# Fitting a nanobody to a FluMu prophage protein

The surface this nanobody covers consists of two helical stretches and the loop between them, mixing acidic side chains with hydrophobic ones. It belongs to a bacterial Mu-like prophage FluMu N-terminal domain-containing protein. All structures and binding outcomes here are computed, and none has been measured.

Target: MAKELVKLKALGRIDYNGGVYIPGTEEDTFDCDPVEASRLKELGVAVDAVAAQVAPPPPPGPTAAALEAQKQKDLELQAQNDLLAKIAEAATREEIHDLLPESEPVDADFSARLTAAFQTRLAELEA

Starting nanobody: QVQLVESGGGLVQPGGSLRLSCAASGFTFSRYAMSWVRQAPGEGFEWVSSITWLGLTLDGDSAKGRFTTSRDDAKNTLYLQMSNLQPEDTGVYYCATLRSRRRLGGSGSWGQGTQVTVSS

Backbone model:
């Protein structure tokens, strides 16, 4: 028969029975004998893990849609920086032309950065 | 619908000058890079020049020093001022919503063209 144990959630770092339990990690819950569990709760460093399960749910984390939106923004920024780098390294005026977008970027900051990169590299090639 | 209408072509003697115009409609002209492209009889298309939405120009080697590209966003009009014209400049001149010479057969919109003939 397994011993009767109490499941606790650490509110601070707890070293117990060879384990280390740290709040906010994957290892912040542990099984503890009833006497020591009472002591840790009286000290205010742990709570019953069952009571934490009955507490109101935490606010929802980022949705899958929000995470996908952030990923798309990161990919767009990376593509912008890659284009600016390609312009900075272009060997000919024709190469720069091949990199030009067909229309003004909607993002004003990117439009300004693109224009500056174009002007700078073109001046370098003609010096 | 996008419309580009070129005008100002004609017959001119070697050394002469012409100013081409391209009237644009059906899109927000001021946001787009525009190009002049030409085609000599029996030949492929040659990129002549481009101008960005910020007014920055880049000329092809055949146009450098002789042609000036400009735009008037208030009139939705693209211009090509050509000087010191030679028989080799003979061809049909098009304006297009192209940003590079690689895209001459691509997805850009083109006008019907205006004929320039340089001959004695």
């Amino acid at each position: 028969m397994a011993k009767e144990l109490v499941k606790l959630k650490a509110l601070g770092r707890i070293d117990y029975n060879g384990g280390v339990y740290i709040p906010g990690t994957e290892e912040d819950t542990f099984d503890c004998d009833p006497v020591e569990a009472s002591r840790l709760k009286e000290l205010g460093v742990a709570v019953d893990a069952v009571a934490a399960q009955v507490a109101p749910p935490p606010p929802p984390g980022p949705t899958a849609a929000a995470l996908e939106a952030q990923k798309q923004k990161d990919l767009e920024l990376q593509a912008q920086n890659d284009l600016l780098a390609k312009i900075a390294e272009a060997a000919t005026r024709e190469e720069i032309h091949d990199l030009l977008p067909e229309s003004e970027p909607v993002d004003a900051d990117f439009s300004a950065r693109l224009t500056a990169a174009f002007q700078t590299r073109l001046a370098e090639l003609e010096a | 619908q996008v419309q580009l209408v070129e005008s100002g072509g004609g017959l001119v003697q070697p050394g002469g000058s012409l100013r081409l115009s391209c009237a644009a409609s059906g899109f927000t002209f001021s946001r787009y890079a525009m190009s002049w492209v030409r085609q000599a009889p029996g030949e492929g298309f040659e990129w002549v020049s481009s101008i960005t939405w910020l007014g920055l120009t880049l000329d092809g080697d055949s146009a450098k020093g002789r042609f000036t590209t400009s735009r008037d966003d208030a009139k939705n009009t693209l211009y090509l001022q050509m000087s010191n014209l030679q028989p080799e400049d003979t061809g049909v001149y098009y304006c297009a919503t192209l940003r590079s010479r690689r895209r001459l057969g691509g997805s850009g919109s083109w006008g019907q063209g205006t004929q320039v003939t340089v001959s004695s």

Numbering runs sequentially along each chain, with no antibody scheme. Each round alters the incumbent, the best binder so far.

## Round 1: R to W at position 31

Problem: Would replacing the incumbent with the W31 variant improve predicted binding?

Solution: No, it is a lateral change. This CDR1 residue keeps its backbone-to-backbone hydrogen bond with target E104 but loses a second bond there. The surviving bond needs no particular side chain, which may explain the tolerance.

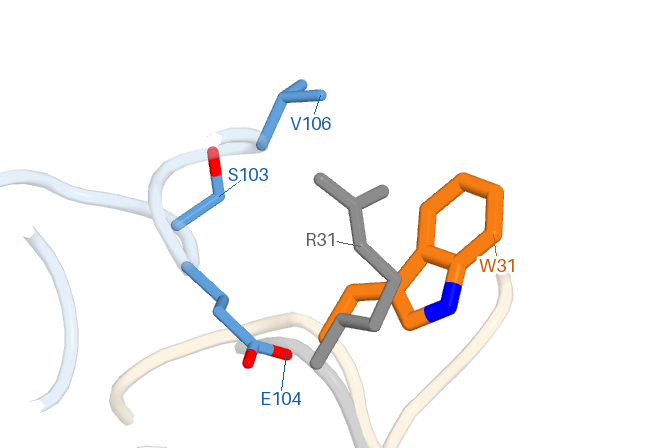
R to W at position 31, with the old side chain gray, the new one orange, and target S103, E104 and V106 blue. Only one of the repeated predictions is pictured each time, with dashes for its possible hydrogen bonds; some don't hold up in repeat predictions, and the text doesn't count them.

## Round 2: S to L at position 50

Problem: Is this swap expected to mature affinity?

Solution: No, predicted affinity stays flat. In CDR2, serine only grazes target H97, while leucine rests against H97 and L100. The added packing brings no clear benefit.

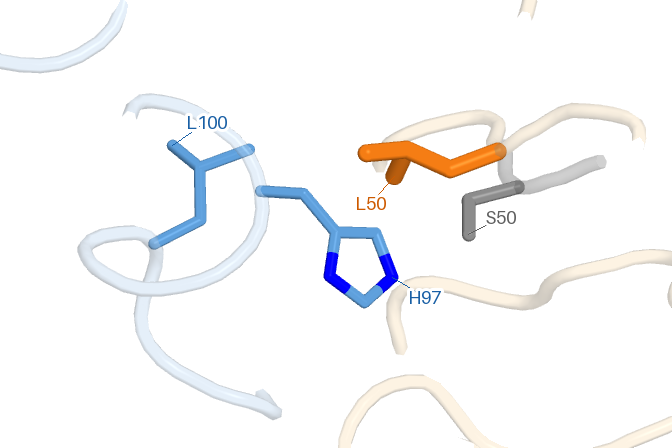
S to L at position 50, beside target H97 and L100.

## Round 3: L to Q at position 58

Problem: How does glutamine here alter the modelled interaction?

Solution: Its predicted strength is about the same. The CDR2 leucine lies against target R93, H97 and L122. Glutamine keeps only H97, in a shifted pose, but adds a hydrogen bond to it that may offset the lost packing.

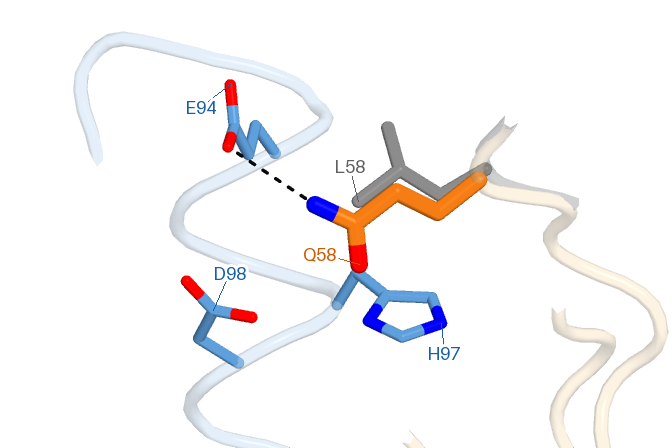
L to Q at position 58 near target E94, H97 and D98, with the old binder overlaid on the new pose.

## Round 4: L to M at position 58

Problem: Would the M58 variant make a better lead?

Solution: No, the prediction is a sideways move. Methionine keeps target H97 and L122 and trades R93 for L100, so one hydrophobic side chain apparently stands in for another.

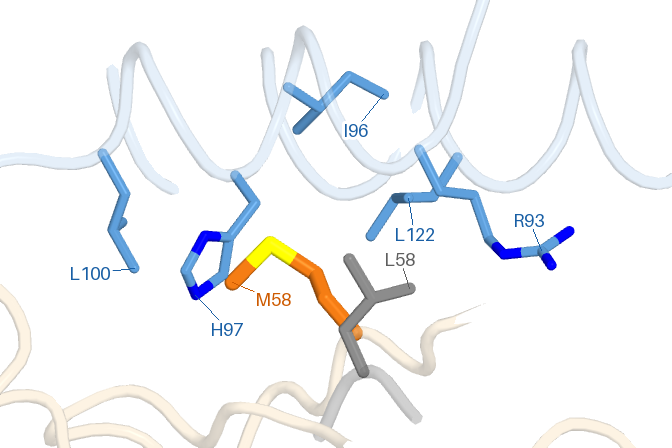
L to M at position 58, among target R93, H97, L100 and L122.

## Round 5: R to S at position 31, A to Y at 33, W to Y at 53, L to S at 54

Problem: Do these swaps count as affinity maturation?

Solution: No, they erode predicted affinity. In the incumbent, binder R31 and A33 bond to the target loop's backbone, W53 nestles between that loop and target L114, and binder L54 meets target T115. The variant cannot be placed reliably, and no single swap can be blamed.

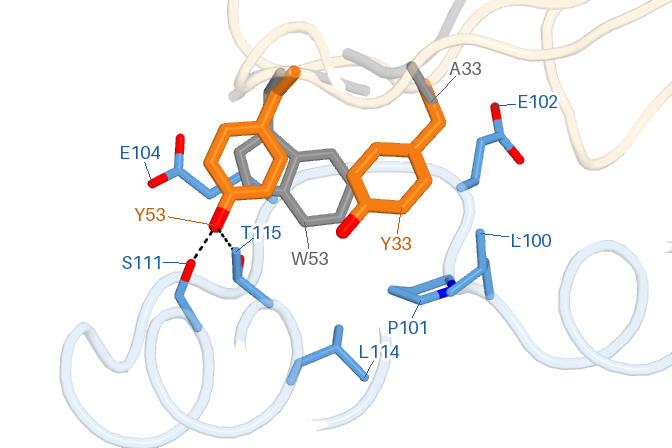
W to Y at position 53 and A to Y at 33, near target P101, E102, E104 and L114.

## Round 6: A to K at position 33, W to T at 53, S to N at 100, R to K at 102

Problem: What does this set do to the interaction?

Solution: The predicted interaction is diminished, with no dependable pose. The swaps touch binder A33's link to target E102, the tryptophan's broad packing, and two CDR3 contacts with target D98. Losing the large ring is one plausible cause.

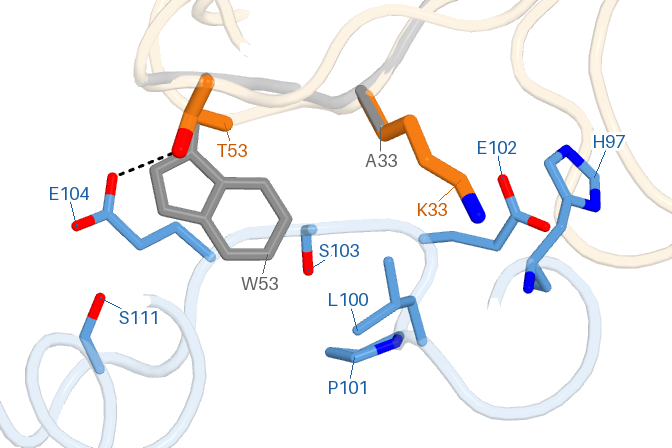
W to T at position 53 and A to K at 33, near target P101, E102 and E104.

## Round 7: Y to K at position 32

Problem: Would trading the incumbent for the K32 variant help?

Solution: Yes, it is a predicted improvement and becomes the incumbent. Tyrosine leans on target S103, whereas lysine hydrogen-bonds to it, and a positive charge probably suits this acidic loop. Binder W53 also exchanges packing against target P101 for a bond to its backbone.

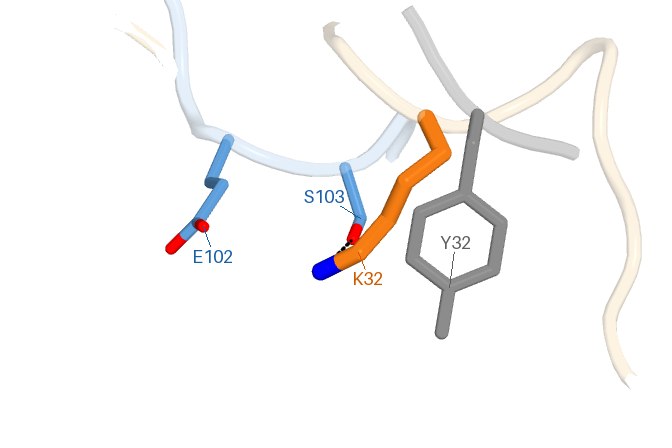
Y to K at position 32, beside target E102 and S103.

## Round 8: R to V at position 31, L to H at 58

Problem: Is this an affinity-maturing pair?

Solution: No, computed affinity falls. Binder R31 bonds to target E104 and touches V106, while binder L58 meets target E94 and H97. Both positions have tolerated other swaps, and without a trustworthy pose the cause stays open.

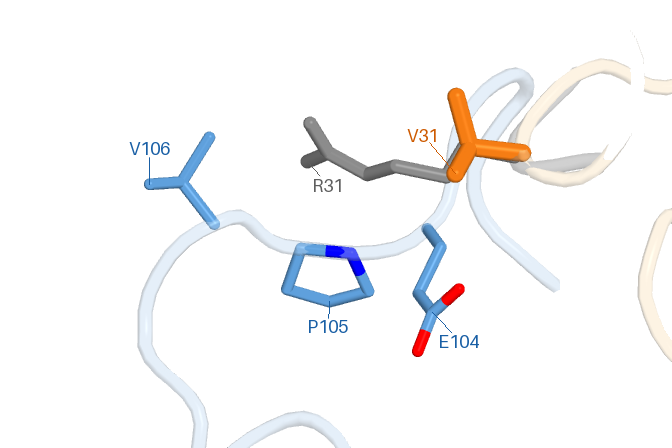
R to V at position 31, near target E104, P105 and V106.

## Round 9: W to D at position 53, L to V at 54

Problem: How do these CDR2 swaps affect the interaction?

Solution: Predicted binding is greatly diminished, and the binder has no reliable placement. Its W53 covers the target loop and L114, and its L54 touches target L100, T115 and F118. Aspartate likely sacrifices packing while bringing negative charge near target E104.

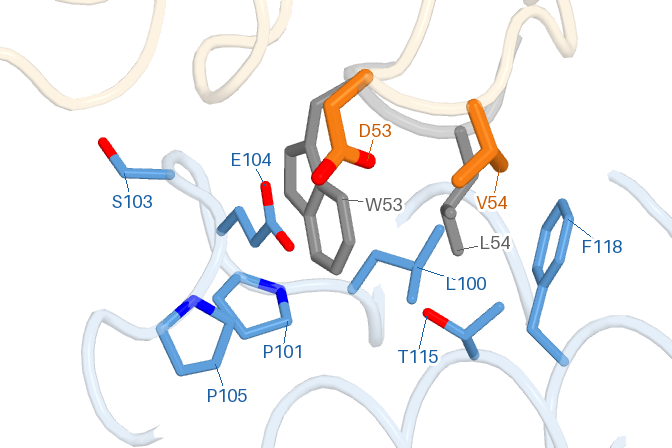
W to D at position 53 and L to V at 54, overlaid on the earlier pose near target E104, T115 and F118.

## Round 10: A to M at position 33, T to S at 52

Problem: Would this variant improve on the incumbent?

Solution: No, it is predicted to be level. Methionine keeps the backbone bond with target E102 and reaches H97, while serine gives up threonine's packing against target H97 and L100. Gain and loss may cancel.

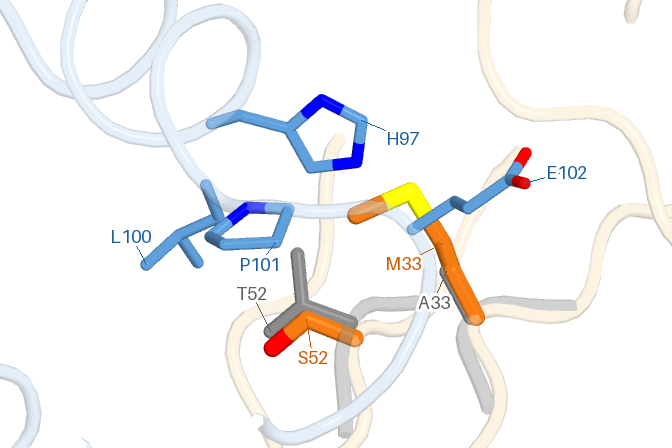
A to M at position 33 and T to S at 52, beside target H97, L100 and E102.

## Round 11: W to D at position 53, R to G at 99

Problem: Should this pair mature affinity?

Solution: No, predicted affinity erodes sharply, and no credible pose emerges. The binder loses its tryptophan ring and an arginine that bonds to the backbone of target H97, D98 and L100. Aspartate at 53, shared with round 9, is the likelier culprit.

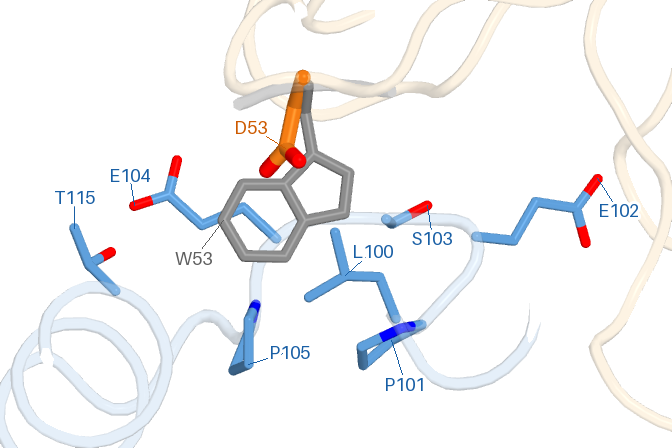
W to D at position 53, overlaid on the earlier pose near target P101, S103, E104 and P105.

## Round 12: L to V at position 56, R to G at 99

Problem: How does the interaction respond to these swaps?

Solution: It is predicted to be enhanced, and both enter the incumbent. Valine keeps leucine's contacts with target F118 and L122, drops R93 and I96, and bonds to H97 through its backbone. Glycine's backbone bonds to target H97 and E102, replacing arginine's contacts. Smaller residues may let the main chain settle closer, though neither swap is tested alone.

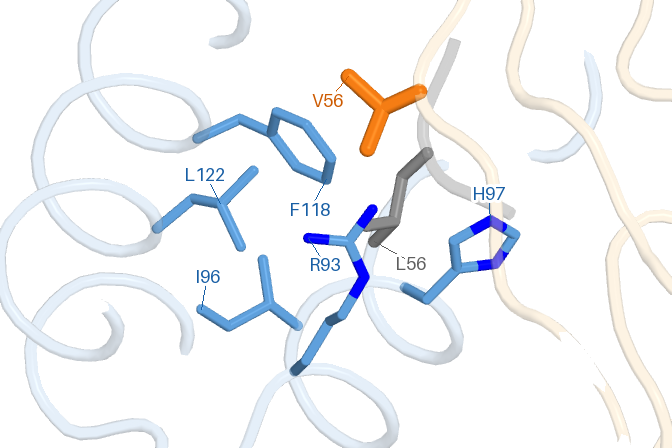
L to V at position 56, among target H97, F118 and L122.

## Round 13: A to Q at position 33, V to P at 56, G to Y at 99, S to N at 100

Problem: Would adopting this variant advance the design?

Solution: No, the computed change is lateral. Glutamine adds bonds to the backbone of target L100 and P101, and proline retains target F118 and L122. Hydrogen bonds from binder positions 56, 99 and 100 disappear, perhaps balancing the gain.

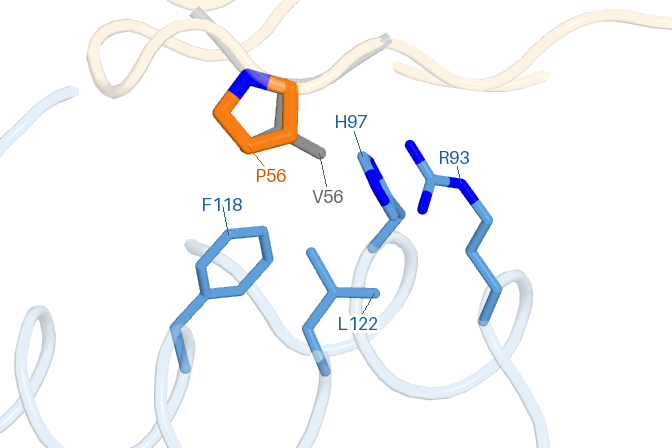
V to P at position 56, near target H97, F118 and L122.

## Round 14: W to L at position 53

Problem: Does leucine here mature affinity?

Solution: No, predicted affinity drops steeply, leaving the pose uncertain. Tryptophan spans target L100, S103, E104, P105 and L114 and bonds to the P101 backbone. This lone swap suggests that hydrophobicity is not enough: leucine lacks both the broad ring and its hydrogen-bond donor.

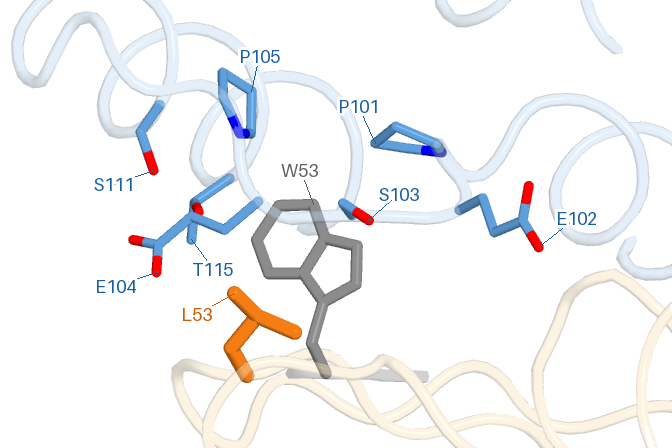
W to L at position 53, beside target P101, S103, E104 and P105.

## Round 15: R to K at position 101, S to G at 107

Problem: What happens to the interaction with these CDR3 swaps?

Solution: It is strongly diminished in the prediction. Neither position holds a steady target contact before or after, so the contacts do not explain the loss.

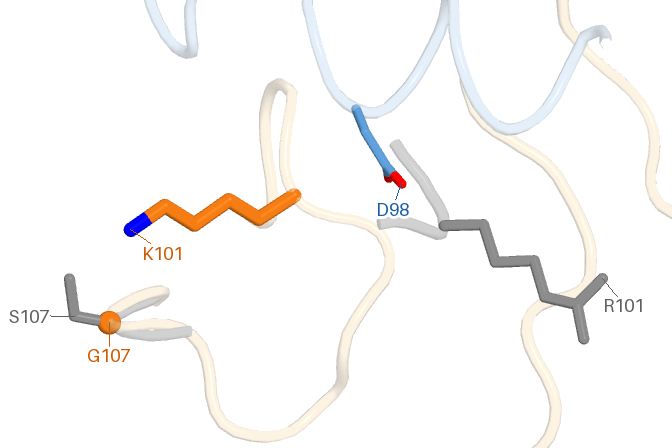
R to K at position 101 and S to G at 107, with target D98 and the old binder overlaid on the new pose.

## Round 16: W to K at position 53, L to M at 54, T to S at 57, R to K at 103

Problem: Would this variant serve better than the incumbent?

Solution: No, it is a large predicted setback. The pose shifts, and lysine at 53 retains only target E104. Binder position 57 loses its bond to target R93, and position 103 its salt bridge to target E102. Methionine reaches some of tryptophan's former partners, apparently without compensating.

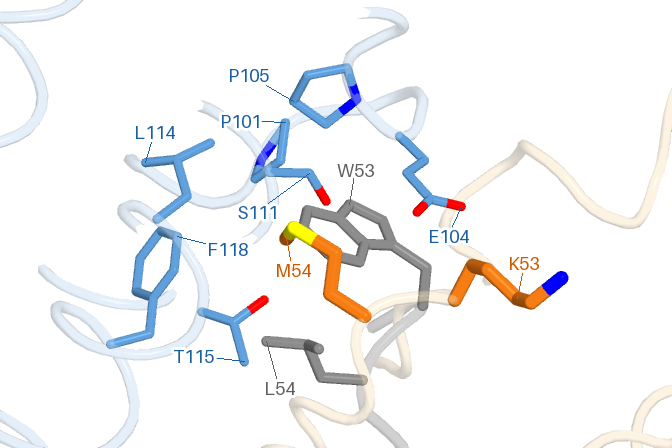
W to K at position 53 and L to M at 54, near target P101, E104, L114 and F118.

## Round 17: L to A at position 54, L to I at 58, S to G at 100, S to G at 107

Problem: Would this combination be considered affinity-maturing?

Solution: Yes, predicted affinity rises greatly, and all four swaps carry forward. Isoleucine keeps target R93 and H97 and trades E94 for the hydrophobic I96 and L122. Binder A54 largely withdraws from target T115 and F118, binder G100 loses the bond to target D98, and position 107 still makes no steady contact.

The pose shifts, bringing the binder's framework W47 against target R93, E94 and H97. This reseating may explain the gain, which cannot be assigned to one swap.

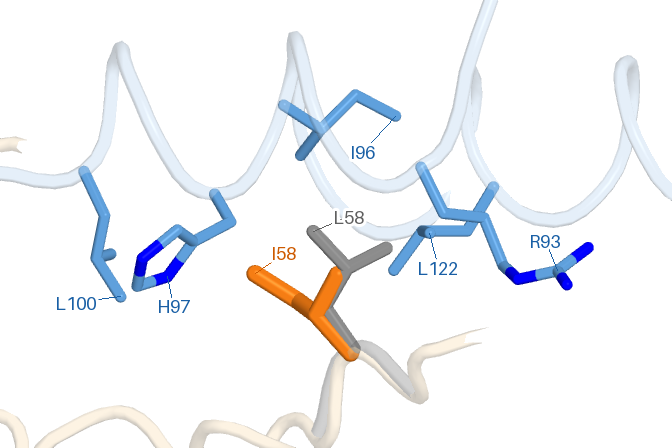
L to I at position 58 among target R93, I96, H97 and L122, with the old binder overlaid on the new pose.

## Round 18: V to F at position 56

Problem: Would switching to the F56 variant improve the lead?

Solution: No, it is a major predicted setback. Valine now touches target Q119, and phenylalanine adds F118 and L122, but binder I58 loses target R93 and I96. The bulky ring may prop its neighbour away from the helix.

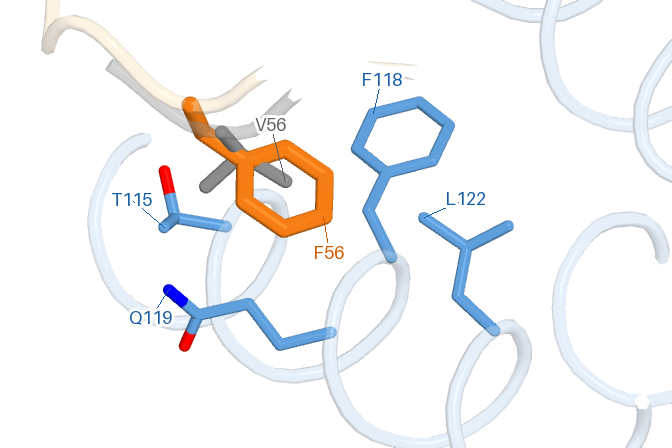
V to F at position 56, beside target F118, Q119 and L122.

## What the target wants

The best design comes from round 17 and is predicted to bind far better than the start, in a confidently modelled pose. It carries K32, A54, V56, I58, G99, G100 and G107.

Final nanobody: QVQLVESGGGLVQPGGSLRLSCAASGFTFSRKAMSWVRQAPGEGFEWVSSITWAGVTIDGDSAKGRFTTSRDDAKNTLYLQMSNLQPEDTGVYYCATLGGRRRLGGGGSWGQGTQVTVSS

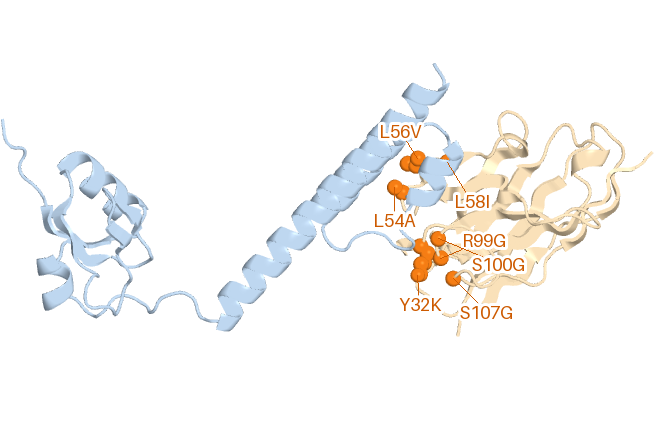
The final complex, with the target pale blue, the binder pale orange and side chains that differ from the start as orange spheres.

Along the target's loop, the predictions favor a binder with tryptophan at 53, covering target L100 to P105 and reaching L114. Every variant that replaces it fares worse. They also favor lysine at 32, which engages target E102 and S103, flanked by backbone bonds from binder positions 31 and 33, where side chains can vary more.

Along the helices, the favored binder sets a medium-sized hydrophobic residue at 58 and framework W47 against target R93 and H97. Binder D61, K64 and R101 form salt bridges with target R93, E126 and D98, respectively. Small residues at binder positions 54, 56, 99 and 100 accompany the gains, though only in combinations.

The predictions argue against smaller or charged replacements at 53 and a bulky aromatic at 56, and they give no reason to add packing for its own sake.